# Nanobody mutations against an Acidobacteriota STAS domain-containing protein

Target, a STAS domain-containing protein from an Acidobacteriota bacterium: MSRQDKERKLRLSLETRVTEDVTVICCKGRIAYGAEAAALSGEFAELAPQIRRVVIDLTGVELIDAAGLGALISVALTAQASQCSVTLAAPGGLIRQLLELTRLTSVFELYPTLDAATVASRGQAA

Starting nanobody (VHH), numbered sequentially along the chain: QVQLQESGGGLVQAGGSLRLSCAASGSIDNILLIGWYRQAPGKEREFVATIIGDRSTNYADSVKGRFTISRDNAKNTVYLQMNSLKPEDTAVYYCAVRNRQRYESGEAGRYWGQGTQVTVSS

Structure prediction before any mutation:
Amino acid sequence: MSRQDKERKLRLSLETRVTEDVTVICCKGRIAYGAEAAALSGEFAELAPQIRRVVIDLTGVELIDAAGLGALISVALTAQASQCSVTLAAPGGLIRQLLELTRLTSVFELYPTLDAATVASRGQAA
Amino acid sequence: QVQLQESGGGLVQAGGSLRLSCAASGSIDNILLIGWYRQAPGKEREFVATIIGDRSTNYADSVKGRFTISRDNAKNTVYLQMNSLKPEDTAVYYCAVRNRQRYESGEAGRYWGQGTQVTVSS
Repeated sequence: MSRQDKERKLRLSLETRVTEDVTVICCKGRIAYGAEAAALSGEFAELAPQIRRVVIDLTGVELIDAAGLGALISVALTAQASQCSVTLAAPGGLIRQLLELTRLTSVFELYPTLDAATVASRGQAA
Repeated sequence: QVQLQESGGGLVQAGGSLRLSCAASGSIDNILLIGWYRQAPGKEREFVATIIGDRSTNYADSVKGRFTISRDNAKNTVYLQMNSLKPEDTAVYYCAVRNRQRYESGEAGRYWGQGTQVTVSS
């Protein structure tokens, strides 16, 4: 159960890099039901009080399900409460279509590459 | 694998000051954040302060304005300057780090020190 399952490998890996002006959360795998979706929203919630500009790099994301969409909505709400900007970068074609279909593109600015998102993030509300 | 060594705890009168240190060694290149937590007898461990990099800080409401967290990156050491201490600050203070990568469920990538006792007498 909780203790015996604590070492289970997630189907999502996250790597967070902080520079002086932009934080990048690199996602690889699935932002999906269970611990993976919670890992993303939890990572952001832990950092949000201390950072101002975040890019979530979706380059390696293969799948987002309903829980993953919920996690992204939670990120948006947390960002608003913390006065933190969040930009999405580099979704694959299917992920981009999902974000458009679900109207998450009305909540997040979306850029085709990590570099473009990073430049845009530095230019916002500076 | 990250190893943490806390120091600087002790006994102090109310209104006094202490400075805690947390030296990190081992696989330190992957550290994302370092923080201080405390646990009083019979209570749950609670957040005190965190620092990301060398400037981005966050504090619990109960310590804002009295405690200051800072980091010396050359020494991989984080300090907690505790001023205007109150008896309510009495606790074991723990240093903890979190790595930049998260690959596993649960507490993987988070490492705790052994703790240092801070006792504030009235």

All structures and binding outcomes here were predicted by computation, and none was measured.

## Trial 1: S56T

The S56T substitution sharply reduced predicted affinity for the target. In the starting design, Ser56 of CDR2 hydrogen-bonded with Gln50 in a target loop, an interaction involving both backbones. With threonine, the nanobody could not be placed reliably on the target. Threonine keeps the hydroxyl but adds a methyl group close to the backbone, which may have disturbed this close approach. The starting design remained the current lead.

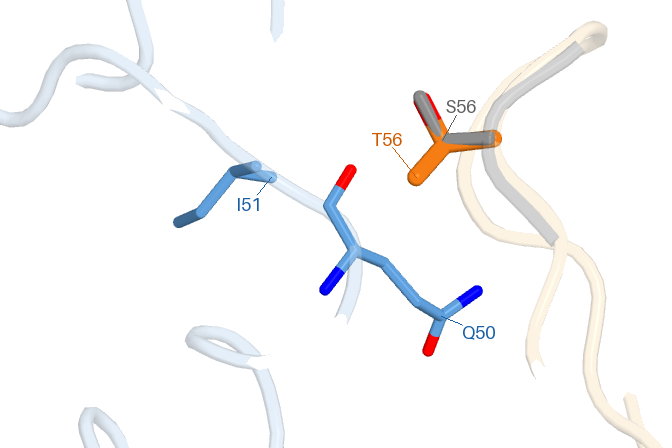
S56T near target Gln50 and Ile51, with the variant laid onto the earlier pose, the old side chain in gray, the new one in orange and target residues in blue. Here and below, any dashes link polar atoms that lie close in one sampled model; the text goes by what most predictions agree on, which may be fewer bonds.

## Trial 2: R98Y and E104Y

R98Y with E104Y was a large loss for predicted binding. In CDR3, Arg98 had formed salt bridges with Glu43 and Glu46 on a target helix, while Glu104 had sat near the like-charged target Glu7. The double mutant had no dependable binding geometry. Losing the positive charge at 98 plausibly outweighed any relief of repulsion at 104, although the effects could not be separated. Neither mutation was kept.

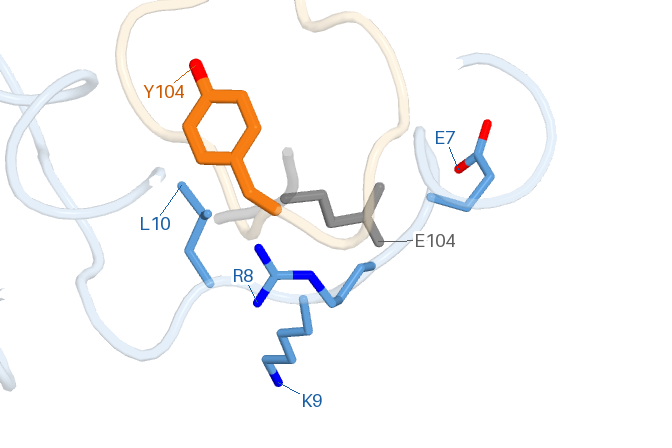
E104Y near target Glu7, Arg8, Lys9 and Leu10, with the variant laid onto the earlier pose.

## Trial 3: I52L and S105T

When I52L and S105T were introduced, the computed verdict for binding was severe impairment. Ile52 of CDR2 had rested against target Val18 and Gln50, and Ser105 of CDR3 had hydrogen-bonded to the backbone of target Arg8. No convincing complex emerged. Both mutations were chemically conservative, but each changed side-chain branching, which could have spoiled a close fit at either site. The pair was dropped.

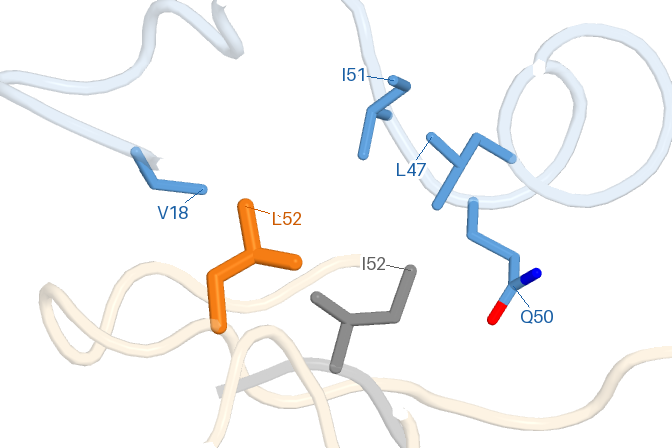
I52L beside target Val18, Leu47, Gln50 and Ile51.

## Trial 4: Y103F

With Y103F, the nanobody was predicted to bind the target about equally well. Tyr103 of CDR3 had lain against Ser13 on a target strand and made a backbone hydrogen bond with target Leu10. Phenylalanine kept the Ser13 contact but not the backbone bond. The ring therefore seemed sufficient without its hydroxyl. With nothing gained, the current lead retained tyrosine.

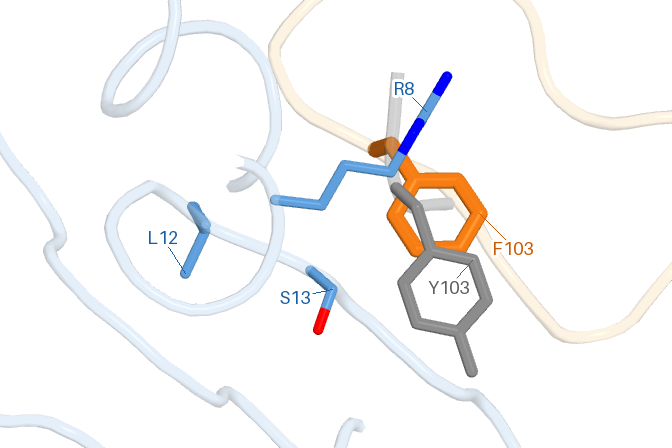
Y103F beside target Arg8, Leu12 and Ser13.

## Trial 5: R98H

Upon R98H, the modelled complex formed far less readily. Arg98 had paired with target Glu43 and Glu46, and the histidine variant found no well-defined position on the target. Histidine is shorter and mostly uncharged at neutral pH, so it probably could not sustain those salt bridges. Like the earlier tyrosine variant, this suggested a need for positive charge at 98. Arginine stayed.

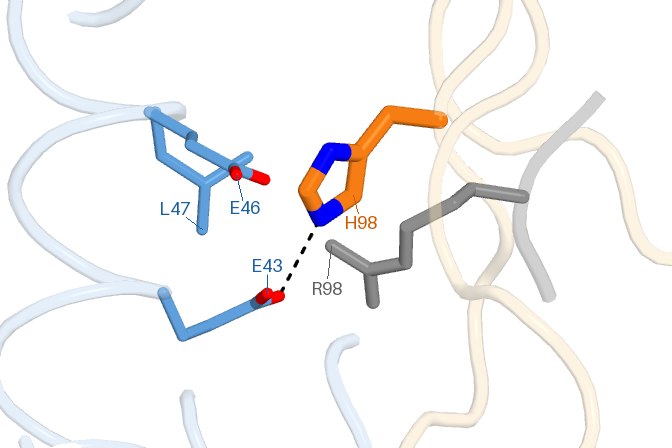
R98H beside target Glu43, Glu46 and Leu47.

## Trial 6: E104S

Given E104S, predicted binding rose. Glu104 had placed a negative charge close to target Glu7. Ser104 instead hydrogen-bonded with the backbone of target Leu12, including a main-chain pairing, and nestled against Leu12 and target Glu36. A small, neutral side chain apparently removed the repulsion and let CDR3 settle against the target strand. The E104S variant became the current lead.

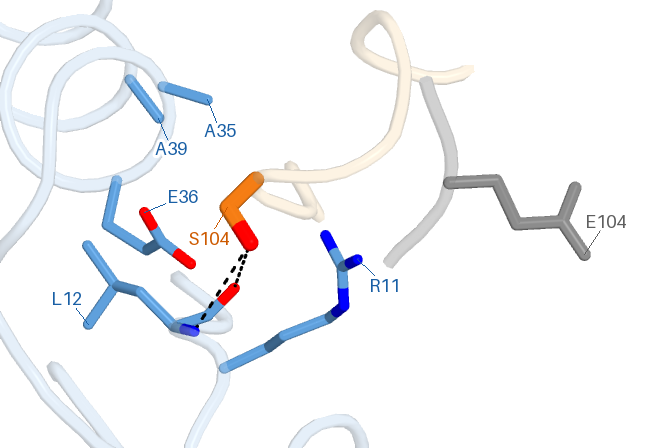
E104S among target Arg11, Leu12, Ala35, Glu36 and Ala39, with the old binder laid onto the new pose.

## Trial 7: L32T and S56L

The L32T and S56L substitutions together greatly reduced predicted affinity. Leu32 of CDR1 had sat against target Thr16 and Leu47, whereas Ser56 only grazed target Gln50 in the current lead. The variant's placement was too uncertain to assign new contacts. Threonine offered less hydrophobic surface at 32, and leucine added bulk where threonine had already fared poorly at 56, so either could have been responsible. Both were discarded.

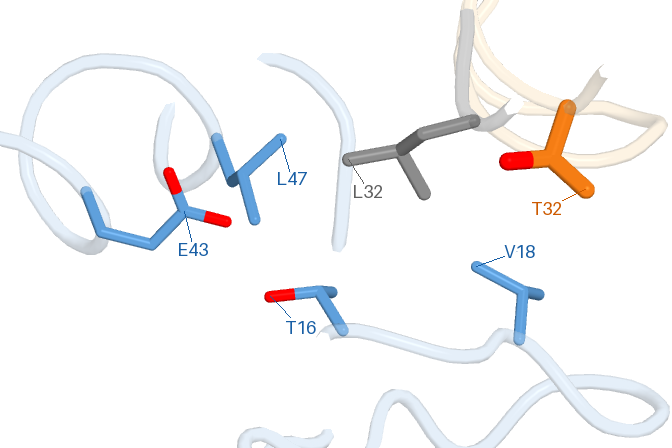
L32T near target Thr16, Val18, Glu43 and Leu47, with the variant laid onto the earlier pose.

## Trial 8: S105D and G109I

S105D with G109I was a gain for predicted binding. Neither CDR3 position had a persistent target contact in the current lead. Asp105 now brushed target Arg8 and Lys9, while Ile109 still made no lasting contact. An acidic side chain near these basic residues may have added attraction, and isoleucine may have restricted the loop's flexibility, but neither mutation was tested alone. Both were carried into the current lead.

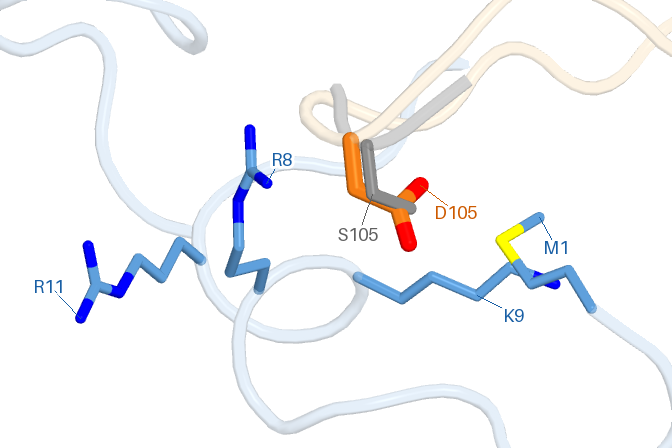
S105D near target Met1, Arg8, Lys9 and Arg11.

## Trial 9: Q101V

When Q101V was introduced, the computed verdict for binding was essentially no change. Gln101 of CDR3 had only skimmed target Leu14 and Glu15, and valine made firmer contact with Glu15. Neighbouring Arg100 shifted its packing from target Thr16 to Glu15, while Arg102 stopped resting on target Leu14 and Glu43. The gains and losses appeared to cancel, and glutamine was retained.

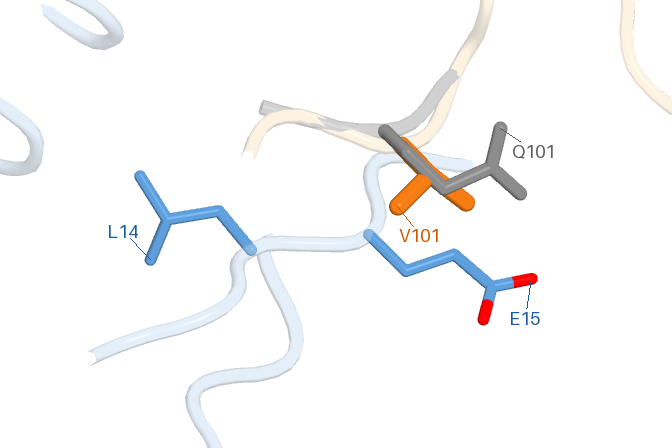
Q101V beside target Leu14 and Glu15.

## Trial 10: I28T

With I28T, the nanobody was expected to bind about as well as the current lead. Neither isoleucine nor threonine at this CDR1 position had a consistent target contact. A more polar side chain of similar shape seemed to matter little away from the interface. The mutation was not adopted.

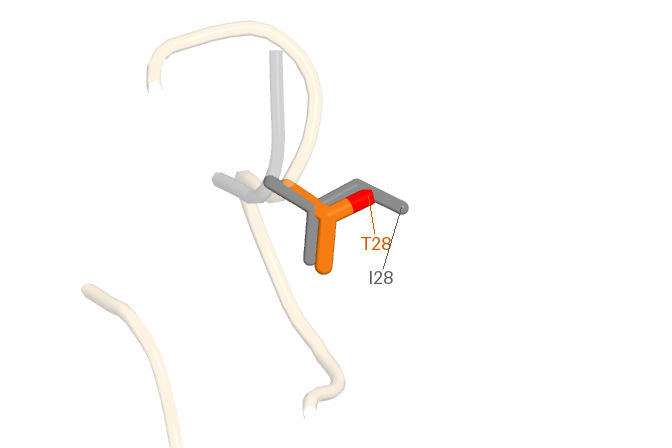
I28T, with no target residue close enough to be drawn.

## Trial 11: N58G

Upon N58G, the complex was predicted to form much less readily. Asn58 of CDR2 had leaned against target Gln50, and the glycine variant yielded no trustworthy bound arrangement. Glycine removed the side chain and increased backbone freedom, so it may have both erased the contact and loosened this part of CDR2. Asparagine stayed.

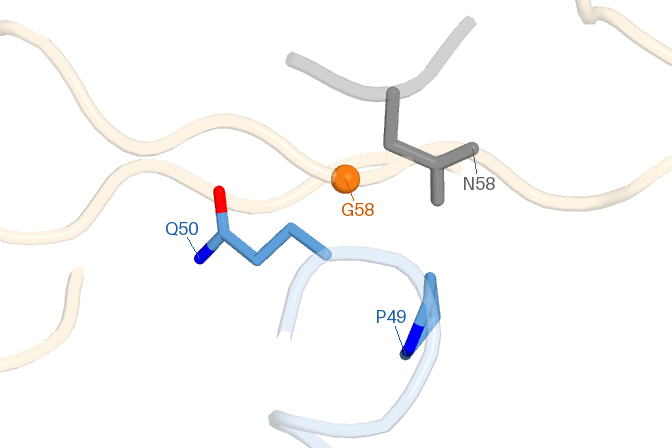
N58G beside target Pro49 and Gln50.

## Trial 12: R98K and N99D

Given R98K and N99D, modelled binding rose. Lys98 preserved the salt bridges that arginine had made with target Glu43 and Glu46, and also packed against Glu46. Position 99 had no stable target contact as either asparagine or aspartate.

Further along CDR3, Gln101 gained a hydrogen bond and closer contact with target Glu15, and Arg100 moved its packing from target Thr16 to Glu15. Arg102 lost a salt bridge with target Glu46. The result fitted a need for positive charge at 98, but the improvement could have come from either mutation or from their joint effect on the loop. This variant became the current lead.

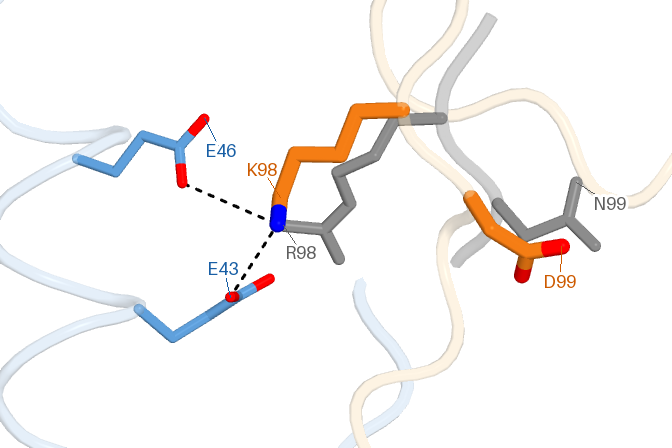
R98K and N99D near target Glu43 and Glu46.

## Trial 13: L32K and Y103D

The L32K and Y103D substitutions strongly reduced predicted affinity. Leu32 had contacted target Thr16 and Leu47, and Tyr103 had covered target Ser13. The prediction did not settle on a credible complex. Both mutations put a charge where an uncharged side chain had packed, which may have made those positions costly to bury. Their separate effects were unknown, and neither was kept.

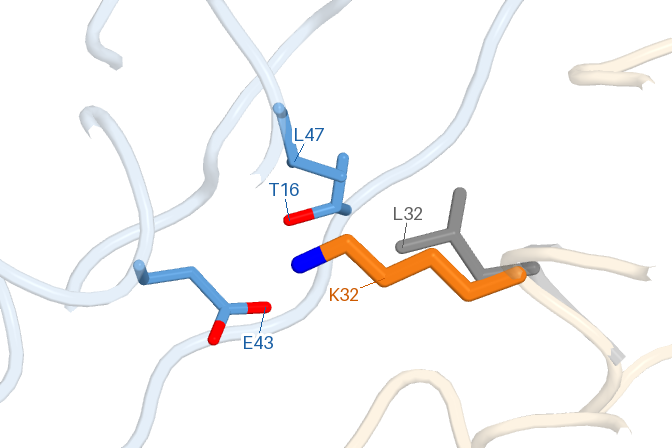
L32K near target Thr16, Glu43 and Leu47, with the variant laid onto the earlier pose.

## Trial 14: G53H and S56M

G53H with S56M was a heavy loss for predicted binding. In CDR2, Gly53 had made no regular target contact, while the backbone of Ser56 hydrogen-bonded to target Gln50. The mutant could not be docked with any certainty. The larger side chains may have crowded the target loop, or histidine may have disfavored a backbone shape available to glycine. The current lead was unchanged.

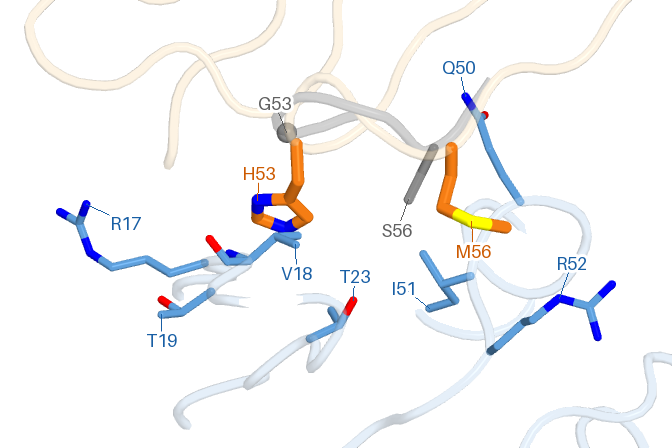
S56M and G53H near target Arg17, Val18, Thr19, Gln50, Ile51 and Arg52, with the variant laid onto the earlier pose.

## Trial 15: R102K and D105E

When R102K and D105E were introduced, the computed verdict for binding was major impairment. Arg102 had made a backbone hydrogen bond with target Leu14, lain against Leu14 and target Glu43, and formed a salt bridge with Glu43. Lys102 held none of these contacts. Asp105, which in the current lead formed a salt bridge with target Arg8, gave way to a glutamate that only glanced off target Ala35.

Elsewhere, Ser104 lost a hydrogen bond to the target Leu12 backbone, Leu32 left target Leu47, and Arg100 stopped packing against target Arg17. Ser56 gained a hydrogen bond to the target Gln50 backbone. Both charges had been conserved, so side-chain shape or reach seemed to matter at one or both positions. The pair was discarded.

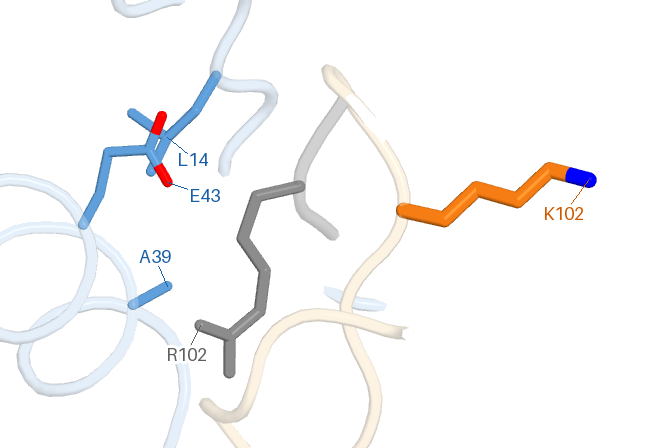
R102K beside target Leu14, Ala39 and Glu43.

## Trial 16: L33Y and R110K

With L33Y and R110K, the nanobody was predicted to bind far worse. Leu33 of CDR1 had lightly touched target Leu47 and Gln50, and Arg110 of CDR3 had formed a salt bridge with target Glu46. No reliable binding mode remained. Tyrosine may have been too large, or lysine may have fallen short of Glu46. Neither mutation was carried forward.

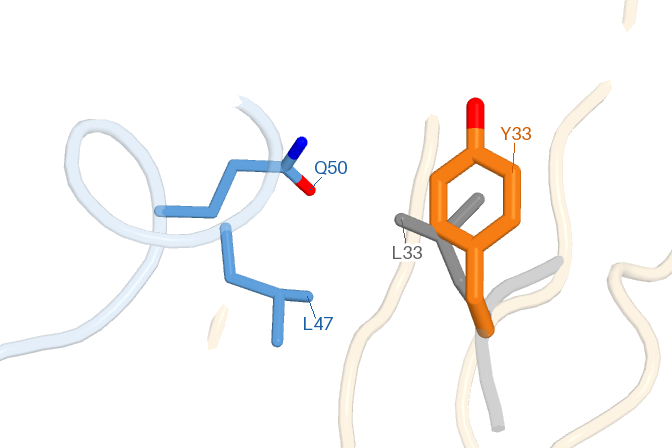
L33Y beside target Leu47 and Gln50.

## Trial 17: T50Y and S56G

Upon T50Y and S56G, the modelled complex formed far less readily. The nanobody's Thr50 and Ser56, both in CDR2, had hydrogen-bonded to the target's Gln50. The variant's orientation on the target was left unresolved. A bulky ring at 50 could have obstructed Gln50, and glycine at 56 could have loosened the backbone that bound it. Both original residues stayed.

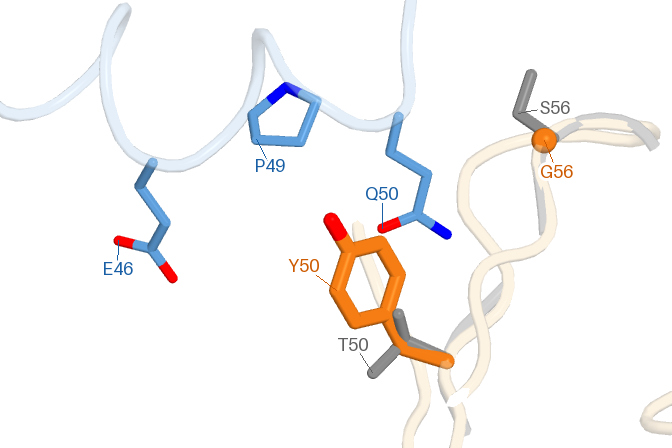
T50Y and S56G near target Glu46, Pro49 and Gln50, with the variant laid onto the earlier pose.

## Trial 18: L32Y

Given L32Y, predicted binding dropped steeply. Tyr32 kept leucine's contacts with target Thr16 and Leu47 and added a hydrogen bond to target Glu43. Arg100 lost its packing against target Arg17, but also its unfavorable proximity to that positive charge. These contacts did not explain so large a drop. Leucine was retained.

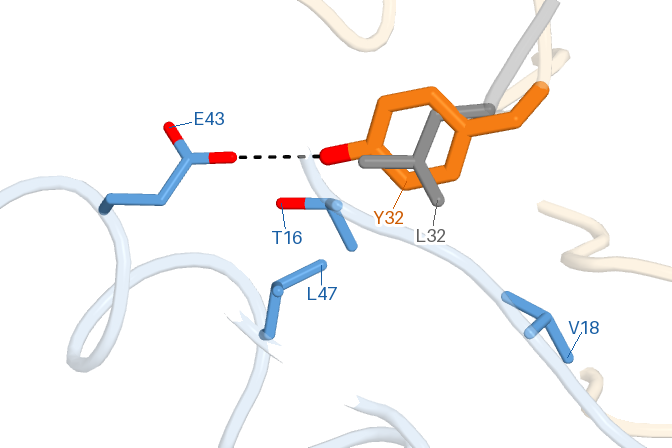
L32Y beside target Thr16, Val18, Glu43 and Leu47.

## Final design

The best design was the lead from trial 12, carrying R98K, N99D, E104S, S105D and G109I, all in CDR3. It was predicted to bind far better than the starting nanobody, and its interface was modelled with confidence.

Final sequence: QVQLQESGGGLVQAGGSLRLSCAASGSIDNILLIGWYRQAPGKEREFVATIIGDRSTNYADSVKGRFTISRDNAKNTVYLQMNSLKPEDTAVYYCAVKDRQRYSDGEAIRYWGQGTQVTVSS

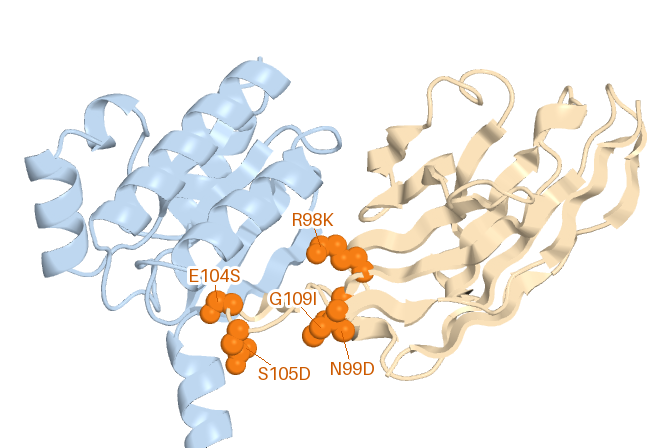
The whole final complex, with the target in pale blue, the binder in pale orange and side chains that differ from the start as orange spheres.

## What the predictions favor

The predictions favored a CDR3 running along the target strand, with the backbones of Arg100, Arg102 and Ser104 hydrogen-bonded to target Thr16, Leu14 and Leu12. A small, neutral serine at 104 was the only improvement traced to a single mutation. Position 103 accepted either tyrosine or phenylalanine against target Ser13, and 101 accepted glutamine or valine beside target Glu15.

Complementary charges flanked this strand. Lys98, Arg102 and Arg110 met target Glu43 and Glu46, while Asp105 met target Arg8. Lysine or arginine suited 98, but lysine at 102 or 110 and glutamate at 105 appeared only in poorly performing pairs. Asp99 and Ile109 accompanied gains without lasting target contacts, so their own value remained uncertain.

Outside CDR3, the predictions favored leucine at 32 against target Thr16 and Leu47, and the original Thr50, Ile52, Ser56 and Asn58 around target Gln50. Every variant that altered CDR2 or Leu32 fared much worse, although many carried a second mutation. The changes to avoid were loss of positive charge at 98, a return to glutamate at 104, an aromatic ring at 32, added bulk at 56 and removal of the side chain at 58.